# Design review: a minibinder for platelet-activating factor acetylhydrolase IB subunit alpha1

Target sequence: MSSGDSNPAATPTPGVDTQGDGRWMSLHNHFVSNSKDKEPDVLFVGDSLVQLLHQFEVWRDLFSPLHALNFGVEGDATQHVLWRLSNGELDHISPKVVVLWVGTNNHGHTAEQICGGIMAIVQLIKDKLPKAYTLVLGVLPRGKMPNSLRERNAQVNKLVQEAVSSLPHTSLLNVDPGFVHSDGSISHQDLYDYLHLTPQGYQAVCQPLHAHLKSLLEKQAEN

Starting binder, 65 residues: QEERIRRIGRRALAELNRIDGGDIKLDPDDIEAVRKGVRYLTPGRDLSDEELFQLIMRILRNFLR

A model of the two together, with the target as the first chain:
Amino acid sequence: MSSGDSNPAATPTPGVDTQGDGRWMSLHNHFVSNSKDKEPDVLFVGDSLVQLLHQFEVWRDLFSPLHALNFGVEGDATQHVLWRLSNGELDHISPKVVVLWVGTNNHGHTAEQICGGIMAIVQLIKDKLPKAYTLVLGVLPRGKMPNSLRERNAQVNKLVQEAVSSLPHTSLLNVDPGFVHSDGSISHQDLYDYLHLTPQGYQAVCQPLHAHLKSLLEKQAEN
Amino acid sequence: QEERIRRIGRRALAELNRIDGGDIKLDPDDIEAVRKGVRYLTPGRDLSDEELFQLIMRILRNFLR
């Protein structure tokens, strides 16, 4: 793949405003404004999986005490996150850890393109926040039964793991607690529409994530 | 409200099958997944029939992928 211009997943792009009412840009502008009076230790950025996390008790119980800020936007793909972070959302904060969770909404993109998009975001975070640790969360399996997006998402995780293994202050955490059962199914008790997590599903994802974040924050405090 | 979700859900399923050229059928677990999706995405909100139809269309698309 040639440098940057040939990968739409790595080309900063404003989000799609399908309703024509400016909601995507308004949320972005709110994040920029909100960041000016916050001092987060942890920043979460991503799509609806990040956004909805803020709306459940697990956020209040596990992540608010870590002084976490949430920049989740429903529907975002890697190129949309890249645009938002390029356009002000990082300008006024210095989190110790950035949690990045994105890629499942990259419709029509290959796993290689999505990995390139994720790695472009990682590089942007390193450029703008050189002291931050970047924690990339693996993309979850989705769909009721086996499908090509499960294969794509697994390949994204493999490629990202390979790409980050040589980078300082960067890692991938596989947050999937085993949502795919032995018969190939995902339970709606874990993912209520086979994409978005229930409170039960978030609990299973977020317990080990919380432990991992505390460990990272302790290491940053020693530095 | 449960009966409304079922009625609009059948309409949404028929439309999804027409668009995708398939014959997707929902079992009882799938119907419960739709109900949960509506509850989690719109807690306490009063949706028009068209808003609910579009939400259920979104939910059902996720069943396939």

The site on this acetylhydrolase subunit consists mostly of loops, including target R142 and K144 and the stretch from H188 to H196, where aromatic and charged side chains mix. The binder meets it mainly through helices 2 and 3. All structures and binding outcomes here are computational predictions, not experimental measurements. Each candidate is built from and compared with the incumbent, the best design so far.

1. G44I makes the binder less likely to bind, by the model. This loop glycine has no lasting contact with the target, and the candidate cannot be placed reliably. Contacts do not explain the loss, though the loop may need glycine's backbone freedom.

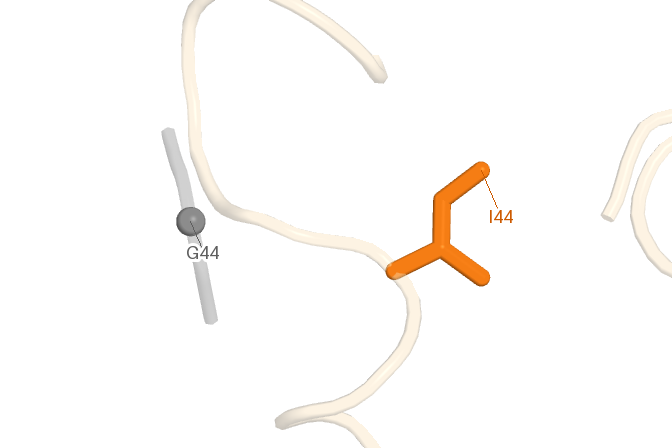
G44I overlaid on the earlier pose, with the old side chain gray and the new one orange; target residues, blue in close-ups, are too distant to appear here. In every panel, a dashed line is a polar contact in that particular model; some don't hold up in repeat predictions, and the text doesn't count them.

2. Y40K+F63Y also lowers the predicted chance of binding. Binder Y40 rests against target F56, Y192 and P199, while binder F63 lies on target D193 and Y194 and makes a backbone hydrogen bond with K144. The candidate's pose is uncertain. Added polarity may disturb either patch, but the replacements cannot be judged separately.

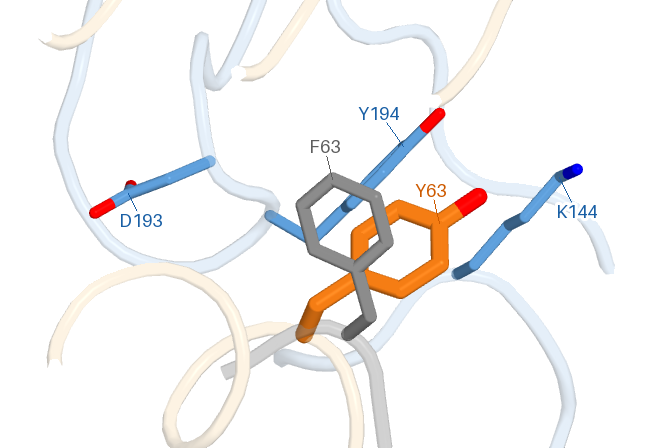
F63Y overlaid on the earlier pose, beside target K144, D193 and Y194.

3. With G37F+L41V, the model finds binding far more likely, and this candidate becomes the incumbent. On helix 2, binder G37 only grazes target Y192, whereas phenylalanine packs against target L52, Y192, D193 and H196. Binder position 41 trades target Y192 for L52. The new ring appears to fill space that glycine leaves empty, although the gain belongs to the pair.

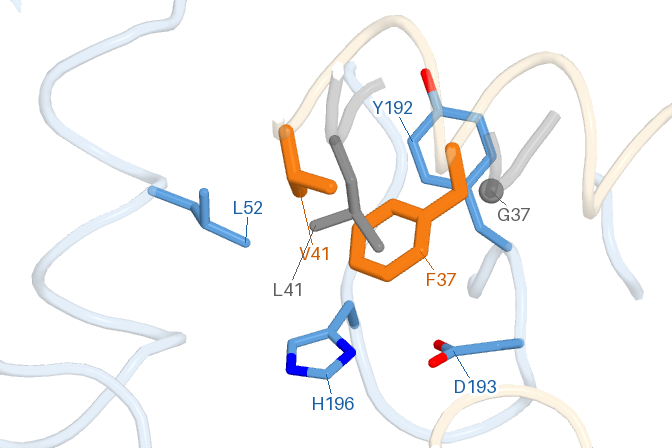
G37F+L41V with target L52, Y192, D193 and H196.

4. F37G leaves the design far less likely to bind, by the model. The ring's contacts shrink to a glancing touch on target Y192, and binder V41 loses target L52. This reversal isolates the phenylalanine: the valine cannot sustain the gain without it.

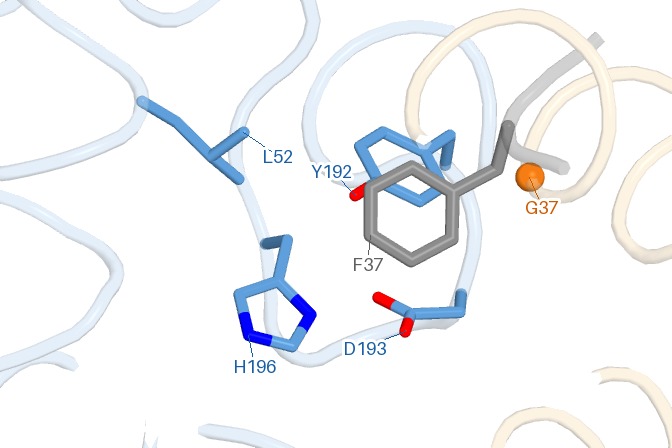
F37G with target L52, Y192, D193 and H196.

5. N62M makes predicted binding much less likely. On helix 3, binder N62 hydrogen-bonds to target R142 and D193 and sits against D193 and L195. With methionine, no dependable pose emerges. An amide can both donate and accept hydrogen bonds, which plausibly suits these oppositely charged partners better than a nonpolar chain does.

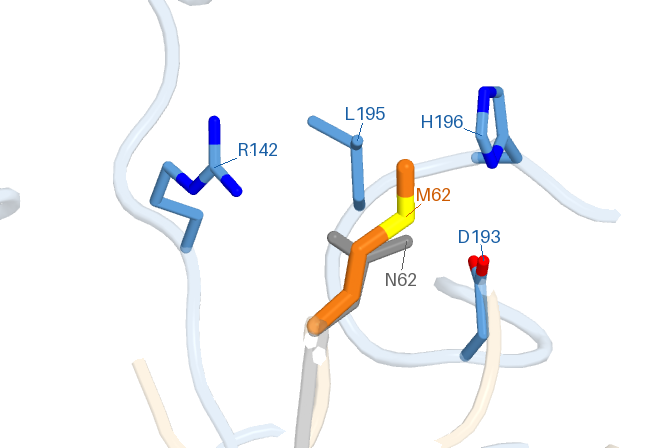
N62M overlaid on the earlier pose, beside target R142, D193, L195 and H196.

6. The model rates D30T+L64I far less likely to bind. Binder D30 forms a salt bridge with target K144 and hydrogen bonds with H188 and Y194, while binder L64 hardly reaches target N147. The new pose is unreliable. Losing the acid is the more obvious suspect, but neither replacement is isolated.

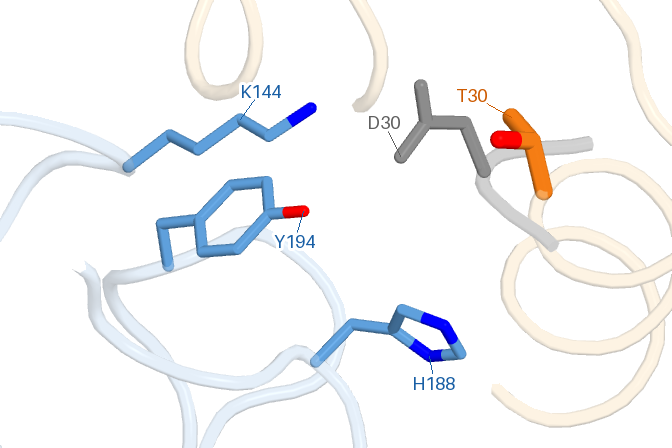
D30T with target K144, H188 and Y194.

7. F37Y sharply reduces the modelled likelihood of binding. Tyrosine keeps the ring's packing partners and adds a hydrogen bond to target H196. Elsewhere, binder R65 gains a hydrogen bond to target H107 but loses its contact with N147 and its backbone bond to R142, and binder F63 loses its backbone bond to target K144. Accommodating the hydroxyl may shift the binder enough to loosen its C-terminal end.

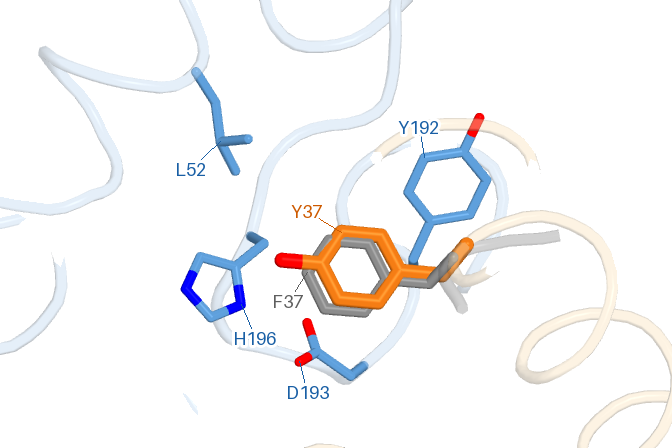
F37Y with target L52, Y192, D193 and H196.

8. F37Y+N62K is far less likely to bind, the model predicts. No trustworthy pose shows what becomes of the ring's packing or the amide's bonds. The tyrosine is already unfavorable alone, and lysine may add repulsion from target R142, though its share is unknown.

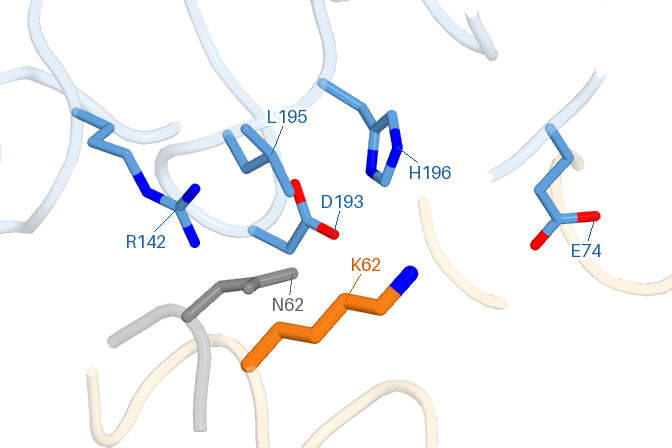
N62K with target E74, R142, D193, L195 and H196.

9. For Y40M+N62T, the computed chance of binding falls steeply. Methionine keeps the tyrosine's contacts with target F56 and Y192 and adds L52. Threonine still touches target L195 but loses the hydrogen bonds to R142 and D193. Those missing bonds are a plausible cause, although the methionine may contribute.

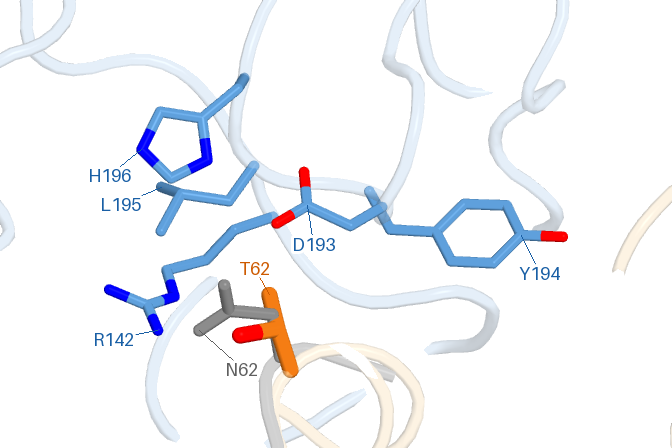
N62T with target R142, D193, Y194, L195 and H196.

10. N62D comes out much less likely to bind in the model. Aspartate is close to asparagine in size, yet the candidate has no reliable placement. It cannot donate a side-chain hydrogen bond to target D193 and would put like charges together, suggesting that shape alone is insufficient here.

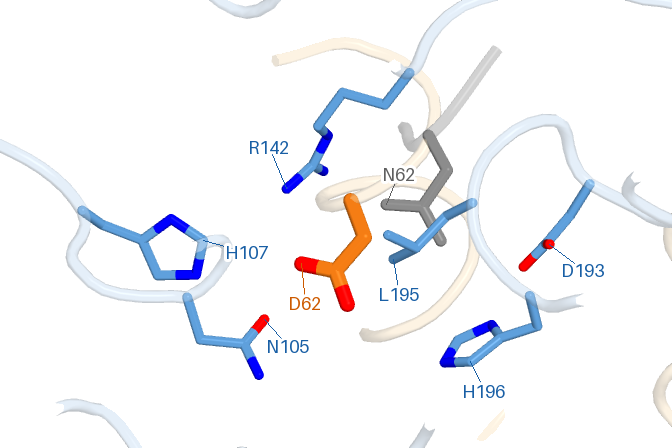
N62D with target N105, H107, R142, D193, L195 and H196.

11. With R58M+N62W, binding is far less likely by the model. Binder R58 only brushes target E74 in the incumbent, whereas binder N62 links target R142 and D193. The new contacts are uncertain. A bulky indole probably fits the amide's place poorly, but the pair does not establish that.

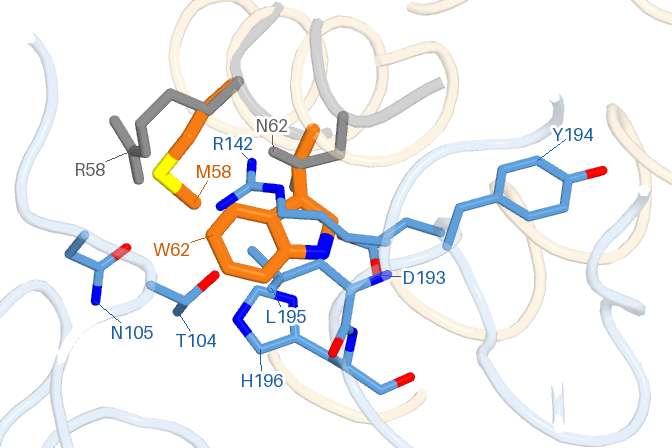
R58M+N62W overlaid on the earlier pose, beside target T104, N105, R142 and D193 through H196.

12. D30E+F63I gives a candidate the model considers less likely to bind. Glutamate keeps the salt bridge to target K144 and the hydrogen bond to Y194 but loses H188. Isoleucine stays against target D193 and Y194, without the H188 contact or the backbone bond to K144. Binder N62 and R65 also lose their hydrogen bonds to target R142. This comparison alone cannot apportion the loss.

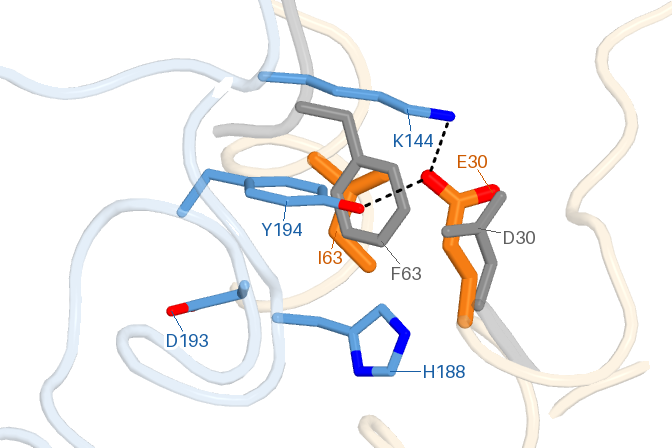
D30E+F63I with target K144, H188, D193 and Y194.

13. F37G+R65Q greatly lowers the predicted likelihood of binding. Glycine again gives up the ring's packing. Binder R65 lies along target N147 and L149 and makes a backbone hydrogen bond to R142, while glutamine holds no consistent contact. Removing the ring is costly by itself, so the arginine's importance remains open.

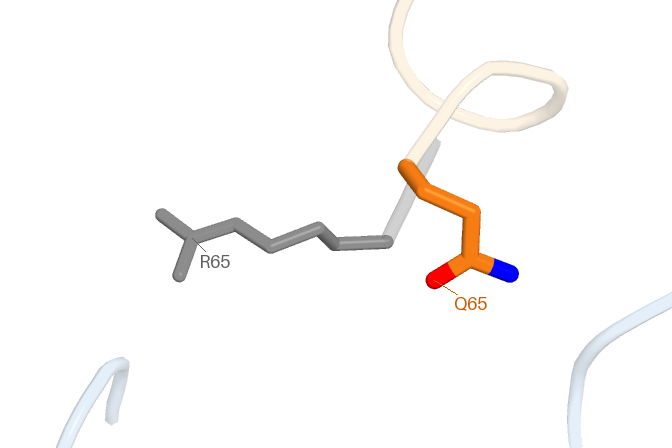
R65Q with the earlier binder overlaid on the new pose and no target residue near enough to draw.

14. D30Q is less likely to bind, by the model. Glutamine preserves the hydrogen bond to target Y194 but loses the K144 salt bridge and the H188 contacts. The backbone bonds from binder F63 and R65 to the target disappear too. A neutral amide seems an inadequate substitute for negative charge beside the target's lysine.

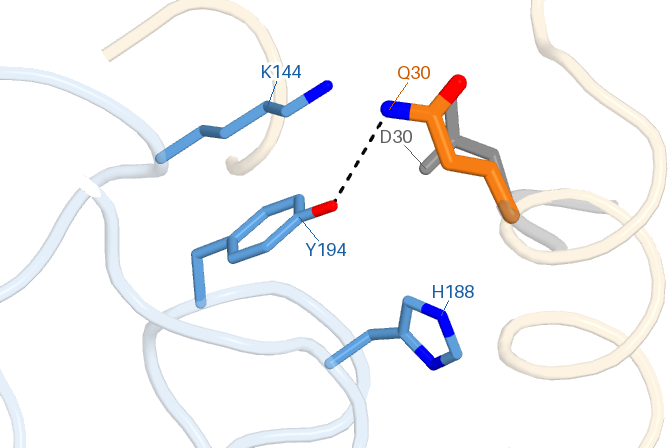
D30Q with target K144, H188 and Y194.

15. D30E is more likely to bind, by the model, and becomes the incumbent. Glutamate retains the salt bridge to target K144, the hydrogen bond to Y194 and packing against H188, though it drops the hydrogen bond to H188. Binder D29 gains contact with target H188 as binder F63 loses it, and binder A33 reaches target Y192. The longer acid may let helix 2 settle more favorably while keeping the charge pair. This result also points to F63I as the liability in candidate 12.

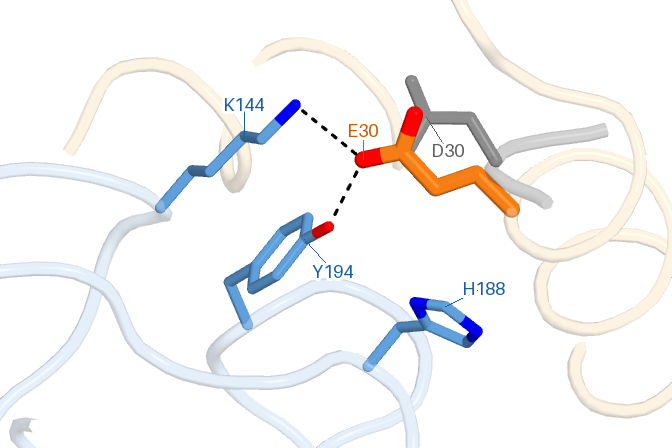
D30E with target K144, H188 and Y194.

The best design overall carries D30E+G37F+L41V. The model places it confidently and finds it far more likely to bind than the starting binder.

Final sequence: QEERIRRIGRRALAELNRIDGGDIKLDPDEIEAVRKFVRYVTPGRDLSDEELFQLIMRILRNFLR

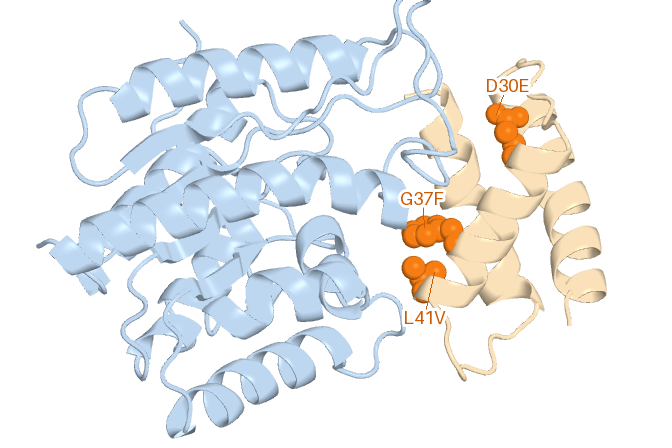
The final complex, with the target pale blue, the binder pale orange and the side chains that differ from the start as orange spheres.

For this target, the predictions favor phenylalanine at binder position 37, against target L52, Y192, D193 and H196, and asparagine at binder position 62, bridging target R142 and D193. They favor an acid at binder position 30 facing target K144, with glutamate ahead of aspartate. Binder F63 appears worth keeping against target D193 and Y194. Binder Y40, V41 and R65 supply further packing, though their individual contributions are unresolved. The predictions argue against glycine or tyrosine at binder position 37, methionine or aspartate at 62, glutamine at 30 and isoleucine at 44. Lysine, threonine and tryptophan at 62, and threonine at 30, also fare poorly, but are seen only alongside other replacements.